A histidine in a loop of large ribosomal subunit protein uL13, from the Terrabacteria group, marks one end of this binding site. Beside it, a helix presents positively charged side chains and a nonpolar patch.

The target sequence, which may be one domain of the protein, is: MKTYVAKPREITREWFVVDAAGKPIGRVATRVAAILRGKHKPIFTPNIDTGDHVIIVNAEKVVLTGNKAEEPIYRHSGYPGGLKTTTRGRILETQPAKLMERAVRGMLPHNKLGAQMIQKLKVYAGPDHPHAAQMPKPLEIEA

The starting design, an 81-residue minibinder with two helices, is: GGEEEEEEEEFAKAFIVILVRALGGYAATLRALLREFGALKRDPDASEEEIEDVVEDIRHNLKWIREDAEDLVEAIEFLAQ

Predicted complex (target, then binder):
């Protein structure tokens, strides 16, 4: 049986845009990781980056679902309206985009190939992105 | 207000879970890479290129470990205050 091996010059990369609003973070990350790796393509080869570019928008509206009911990812301290006095700054202000990026990154190969794949990911907390010139295709995420 | 701080705590807790899971995967991969490195060092036919490729993969793996560990500490310190 003949195995197709993609040649670097033959790889054509498309752009996709994913709206994360209302979607479970794990579902978004899994689907996006597959596209970055190129697993959706017939020319997929495990040691070659055949993947596409992905733009994620509305990362701030992603649903943070955890493990089963026993340990939810986001459990409030139990004090509605509770305030911790802080001068530690707002280091987590950009966390929605970073959180989403780390969820995807954790699903890629943990080597130099994965480092190449993650470079094709752009994550935005809000609804807008600056990549209109790339004519990205919408990608629907099943909830 | 208080609603913003509640969202930040929720995000920090979710971030911790994601980072801990990722670090577990990175550690497993590091063990596999170190085994491959050891096998190549024992192989008299192994090329310098093969060995350097594994070392480079170890470098990238460790970089992601460092980055996620740093973010994990920051998230924990945020919740501890």
């Amino acid at each position: 049986m003949k195995t197709y091996v993609a040649k670097p010059r033959e790889i054509t990369r498309e752009w996709f845009v994913v709206d994360a609003a209302g979607k479970p973070i794990g579902r978004v990350a899994t689907r996006v990781a597959a596209i970055l790796r190129g697993k959706h393509k017939p020319i997929f080869t495990p040691n070659i980056d055949t993947g596409d570019h992905v733009i994620i928008v509305n990362a701030e509206k992603v649903v943070l679902t955890g493990n089963k009911a026993e340990e939810p990812i986001y459990r409030h301290s139990g004090y509605p309206g509770g305030l911790k006095t802080t001068t530690r700054g707002r280091i987590l202000e950009t966390q929605p985009a970073k959180l989403m990026e780390r969820a995807v990154r954790g699903m890629l190969p943990h080597n130099k190939l994965g480092a190449q794949m993650i470079q094709k990911l752009k994550v935005y907390a809000g609804p807008d992105h600056p990549h209109a010139a790339q004519m990205p295709k919408p990608l629907e995420i099943e909830a | 207000g208080g609603e913003e701080e509640e969202e930040e705590e929720e995000f920090a807790k979710a971030f911790i879970v994601i980072l801990v899971r990722a670090l577990g995967g990175y550690a497993a991969t590091l063990r596999a890479l170190l085994r491959e490195f050891g096998a190549l060092k024992r192989d008299p036919d192994a090329s310098e290129e093969e060995i350097e490729d594994v070392v480079e993969d170890i470098r990238h793996n460790l970089k992601w470990i460092r980055e996620d560990a740093e973010d994990l500490v920051e998230a924990i310190e945020f919740l501890a205050q």

All structures and binding effects described here are computed predictions, and none has been measured.

The binder's first helix reaches from target L64 and L99 to that histidine, H110, while its second lays acidic residues against target K98, R102, R105 and K112. Substitutions always refer to the binder. Each mutant is made from, and compared with, the running best, which at first is the starting design.

What does H60->T do, given that this second-helix histidine rests against target N111 and K112? The mutant is expected to be a stronger binder and becomes the running best. Threonine touches the same two residues, so a smaller side chain seems sufficient, though the contacts do not explain the gain.

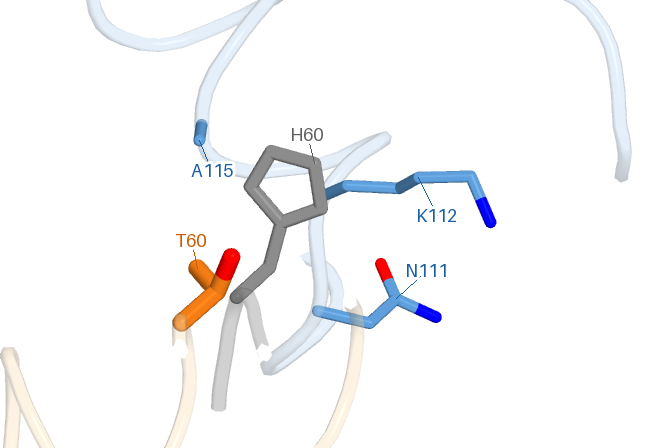
H60->T near target N111, K112 and A115, with the old side chain gray, the new one orange and target residues blue. The close-ups each come from a single predicted structure, whose polar contacts are dashed; a bond that most other predictions lack is treated as absent in the text.

How does F11->N fare together with D53->E? Binder F11 lies against target I91, L92, Q95, P96 and L99, and D53 forms a salt bridge with target K112. A weaker binder is expected, so neither is kept. The binder repositions, N11 only grazes target L64 and Q95, and E53 has no lasting partner. A small polar residue probably suits the nonpolar patch poorly, but the lost bridge could also matter.

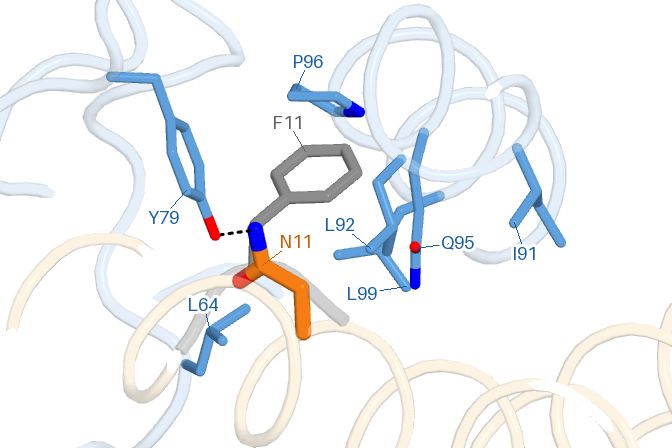
F11->N with target residues including L64, Q95, P96 and L99.

What follows from E4->N, A14->K, D68->E and Q81->L? Binder E4 brushes target L92, A14 meets L64, D68 pairs with R102 and R105, and Q81 hydrogen-bonds to R88. This mutant is expected to be a far weaker binder and is dropped. It cannot be placed reliably on the target, so its contacts are unknown. Lysine might crowd target L64, or the longer glutamate might fit the arginines badly, but neither is tested alone.

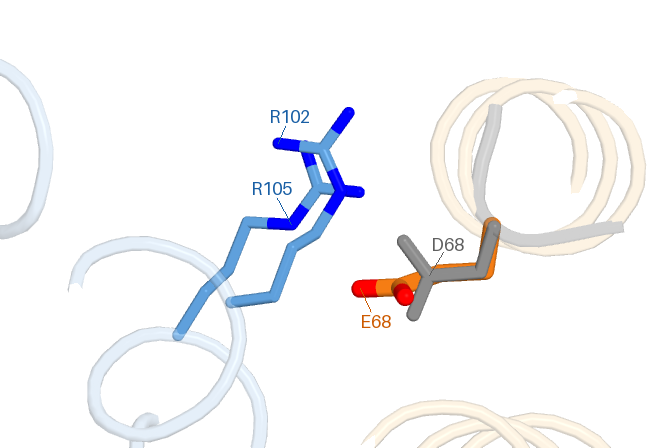
D68->E, overlaid on the earlier design's pose, beside target R102 and R105.

What happens with Y26->N and W64->D? Binder Y26 touches target G106 and H110, while W64 covers target R105, H110, G114 and A115. The expectation is a much weaker binder, and the running best stands. In a changed pose, N26 hydrogen-bonds to target R105 and D64 bridges to R102 and R105, but binder G25 loses its backbone hydrogen bond to H110. New polar links apparently cannot replace the surface the two rings covered.

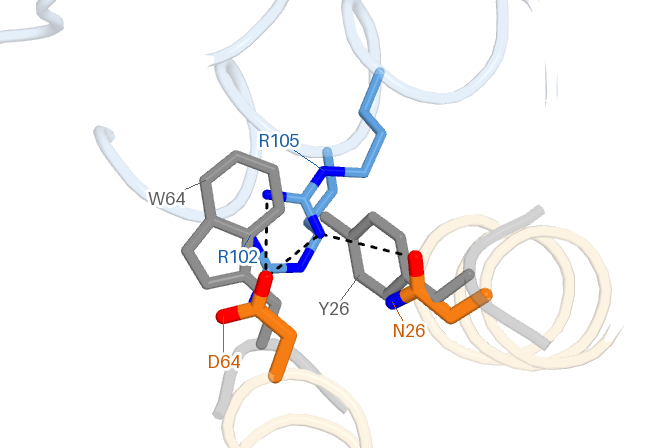
W64->D and Y26->N near target R102 and R105, with the old binder overlaid on the new pose.

Where do E7->R, K13->R, I18->V and A80->Q lead? Binder E7 skims target L92, I18 lies against L99 and A103, and the other two have no regular partner. Together they are expected to make a stronger binder, and all four enter the running best. The binder resettles, with R7 hydrogen-bonding to the backbone of target E60 and V62, V18 adding R102, and F11 gaining E60 and L64. R13 and Q80 remain unengaged. Better seating along this target loop may explain the gain, though no single substitution can be credited.

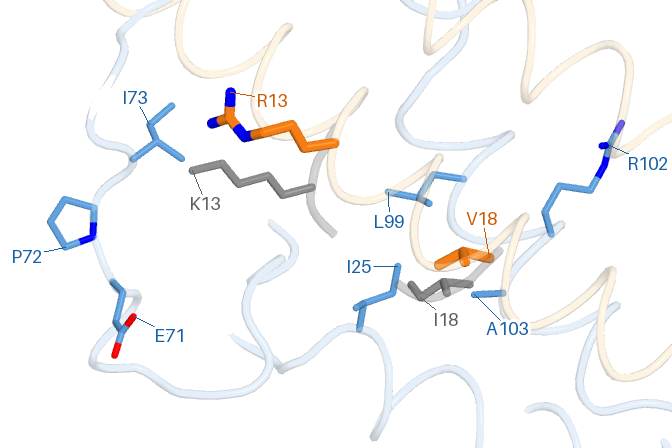
I18->V and K13->R with target residues including L99, R102 and A103.

What comes of R7->L, E9->R, E67->L and D71->G? Binder R7 holds the target loop backbone, E9 makes no stable contact, E67 pairs with target R105, and D71 with K98 and R102. A far weaker binder is expected, and the set is discarded. The binder moves, L7 and L67 only brush target Y74 and R105 respectively, and R9 and G71 have no partner. Losing the hydrogen bonds and salt bridges is a likely cause, and glycine may also loosen the second helix.

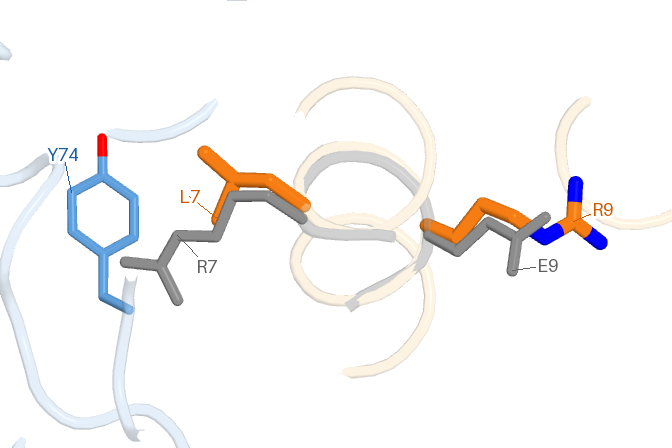
R7->L and E9->R with target Y74, the old binder overlaid on the new pose.

What is the effect of E8->A with L33->Y? Binder E8 leans on target L92, while L33 has no consistent contact. This pair is expected to give a stronger binder and is carried forward. A8 only skims target L92 and Q95, but Y33 lies against N111 and hydrogen-bonds to it. Binder E74 and F78 also gain contact with target I91. Tyrosine's reach and hydroxyl plausibly help, as might removing a charge from beside a leucine.

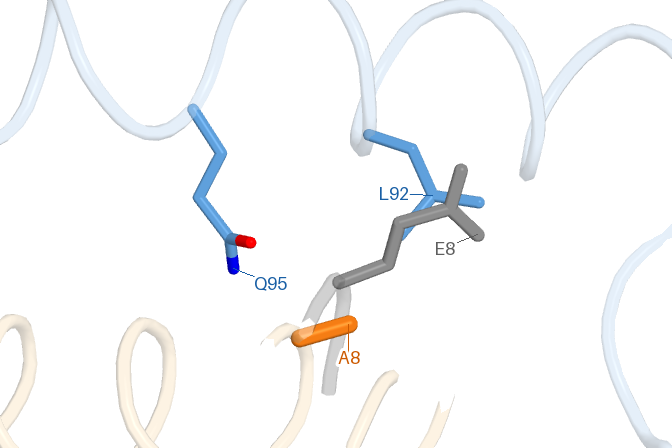
E8->A beside target L92 and Q95.

What if W64->E is made alone, replacing the ring that spans target R105, H110, G114 and A115? The mutant is expected to be a much weaker binder and is set aside. E64 hardly reaches target R105 and A115, and binder G25 loses its bond to H110. Along with the earlier aspartate, this suggests that the spot needs broad contact more than a negative charge, despite the nearby arginine.

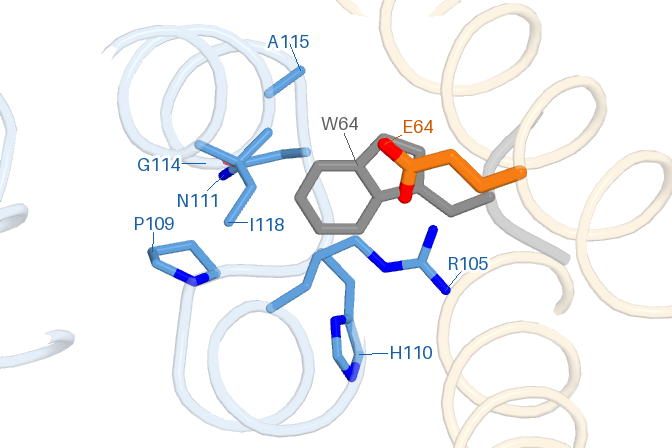
W64->E with target residues including R105, H110, G114 and A115.

How do E5->Q, R7->S, E9->D and F11->V combine? In the running best, binder E5 pairs with target R88, R7 bonds to the loop backbone, E9 hydrogen-bonds to H76, and F11 touches E60, V62, L64, Q95, P96 and L99. The expected result is a weaker binder, so none is kept. Q5, S7 and D9 all lose their partners, and V11 keeps only faint contacts. The first helix probably loses too many holds at once.

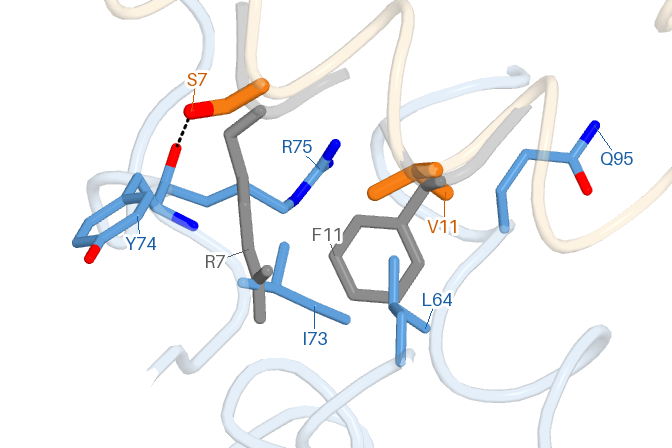
F11->V and R7->S with target residues including L64, Y74 and Q95, the old binder overlaid on the new pose.

What about F11->V with Q80->M, where binder F11 fills that same patch and Q80 grazes target Y79? This mutant is expected to bind about equally well, and the running best is unchanged. V11 retains target Q95 and P96, and M80 skims R75 and H76. Binder R7 and F15 pick up target L64 and Q95 respectively, perhaps compensating for the missing ring. Valine can thus be tolerated, which points toward the other substitutions in the preceding mutant.

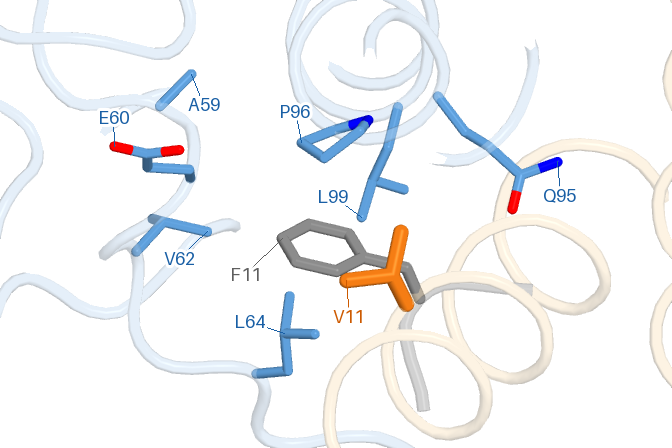
F11->V with target residues including L64, Q95, P96 and L99.

What do E5->P, A22->P, D57->I and D68->E do? Binder E5 pairs with target R88, A22 brushes G106, D57 touches N111 and hydrogen-bonds to the K112 backbone, and D68 bridges to R102 and R105. They are expected to yield a far weaker binder and are dropped. No dependable bound arrangement emerges. Proline cannot donate a backbone hydrogen bond, so two of them may disrupt the first helix, although either of the other substitutions could contribute.

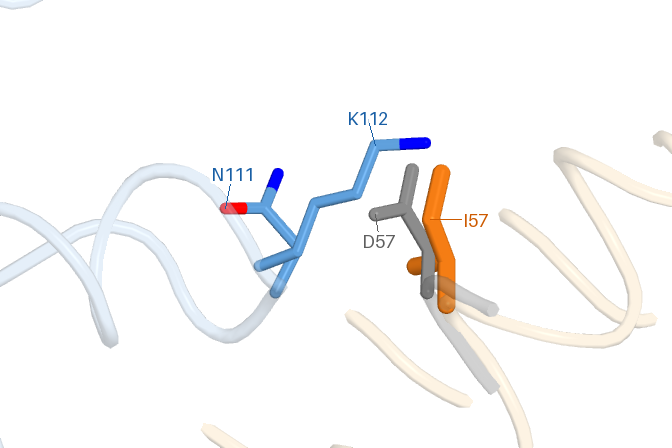
D57->I, overlaid on the earlier design's pose, beside target N111 and K112.

How does D57->I fare with E10->Y instead? Binder D57 holds the target K112 backbone, and E10 rests against target L64. Here a much weaker binder is expected, and the running best remains. Y10 keeps target L64 and adds a hydrogen bond to E70, but the binder is displaced and I57 touches only N111. Isoleucine's side chain cannot accept a hydrogen bond, a plausible cause, though the tyrosine is not cleared.

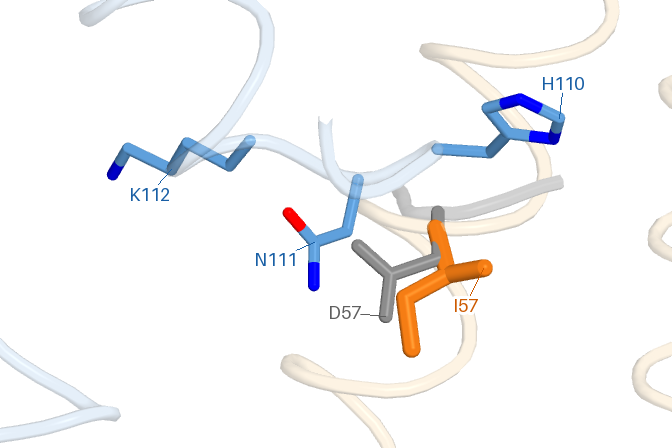
D57->I near target H110, N111 and K112.

What results from E6->K, E9->R, N61->A and Q81->R? Binder E6 has no regular partner, E9 bonds to target H76, N61 bonds to the H110 backbone, and Q81 skims the loop from Y79 to G82. The mutant is expected to be a weaker binder and is not retained. K6 stays unengaged, A61 scarcely meets target H110, and both new arginines sit near target R88. Repulsion between like charges probably adds to the cost of the lost hydrogen bonds.

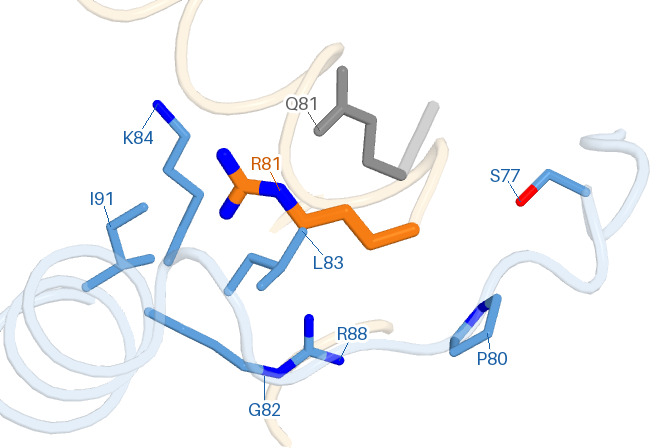
Q81->R with target residues including P80, G82, K84 and R88.

What does D57->F do by itself, replacing the aspartate that touches target N111 and bonds to the K112 backbone? It is expected to produce a far weaker binder and is rejected. F57 touches both residues, but the hydrogen bond is gone, as is the one from binder G25 to target H110. As with isoleucine, nonpolar contact seems a poor exchange for a small hydrogen-bond acceptor.

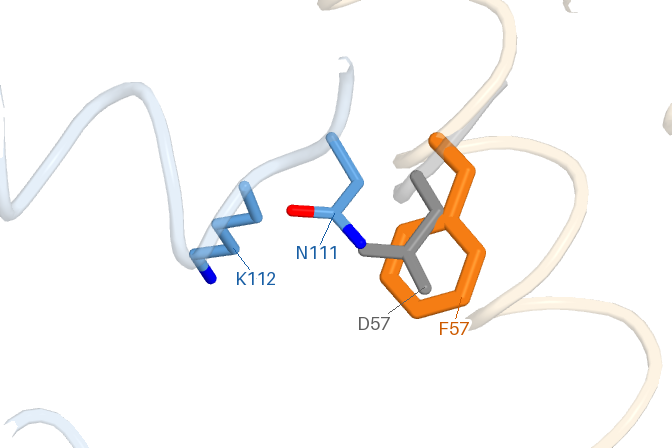
D57->F beside target N111 and K112.

What happens with F11->W and A14->V? Binder F11 sits in the patch around target L64, P96 and L99, and A14 touches L64. A weaker binder is the expectation, so both are left out. W11 keeps most of its neighbors but loses target Q95, and V14 adds L99. Farther off, binder E74 and F78 lose target I91 and L92 respectively. The combined bulk may nudge the second helix away.

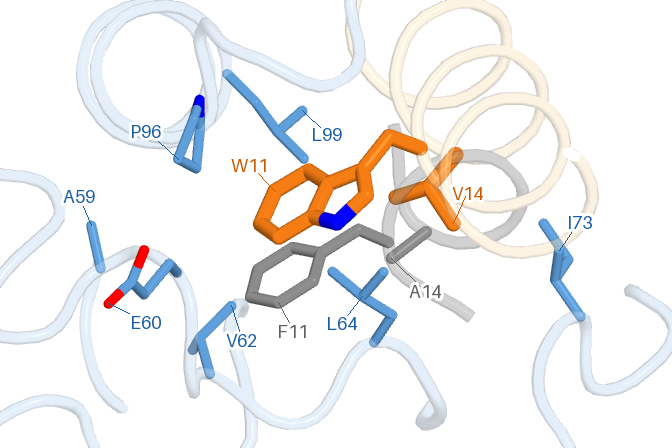
F11->W and A14->V with target residues including V62, L64, P96 and L99.

What does N61->L change, given that this asparagine hydrogen-bonds to the target H110 backbone? The mutant is expected to be neither a clearly stronger nor a clearly weaker binder, and is not adopted. L61 only brushes H110 and binder G25 loses its bond there, but binder Y33 gains one to the H110 backbone, possibly compensating. Neither lost bond appears indispensable.

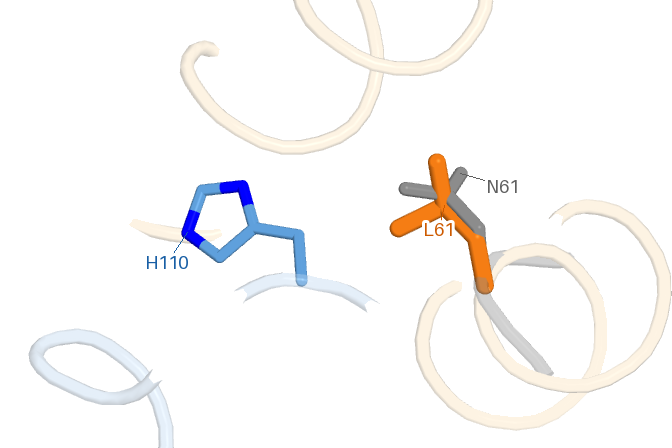
N61->L beside target H110.

The best design overall carries E7->R, E8->A, K13->R, I18->V, L33->Y, H60->T and A80->Q. It is expected to be a far stronger binder than the start, and its interface is predicted with confidence.

Its sequence is: GGEEEERAEEFARAFIVVLVRALGGYAATLRAYLREFGALKRDPDASEEEIEDVVEDIRTNLKWIREDAEDLVEAIEFLQQ

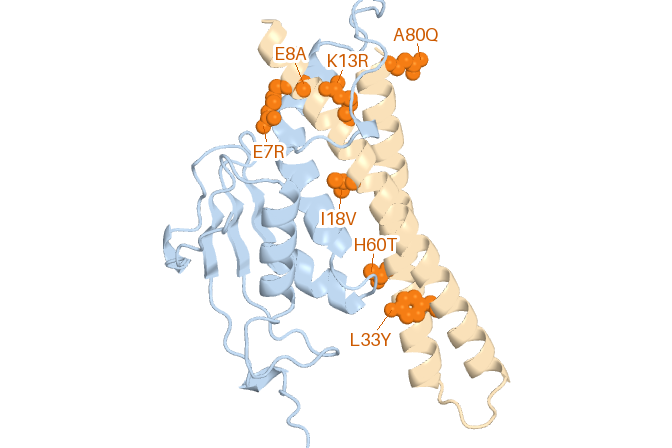
The whole final complex, with the target pale blue, the binder pale orange and side chains that differ from the start as orange spheres.

The predictions favor a firm hold around target H110. The clearest evidence, from single substitutions, supports a broad ring at binder W64 and a small hydrogen-bond acceptor at D57. Binder Y26, T29 and Y33 complete that region, where threonine outperforms histidine at position 60 and position 61 tolerates leucine.

Along the target's helix, the favored design sets nonpolar F11, A14, F15 and V18 against the patch around target L64 and L99, with binder R7 reaching the neighboring loop backbone. Acidic binder E67, D68 and D71 meet target K98, R102 and R105, while binder E5 and D53 pair with target R88 and K112. Support for these comes from contacts and combined substitutions, so it is less certain.

The predictions argue most clearly against an acid at binder position 64 or a bulky nonpolar residue at 57. More tentatively, they disfavor enlarging positions 11 and 14 together, prolines in the first helix, positive charges near target R88, and stripping acids from the second helix.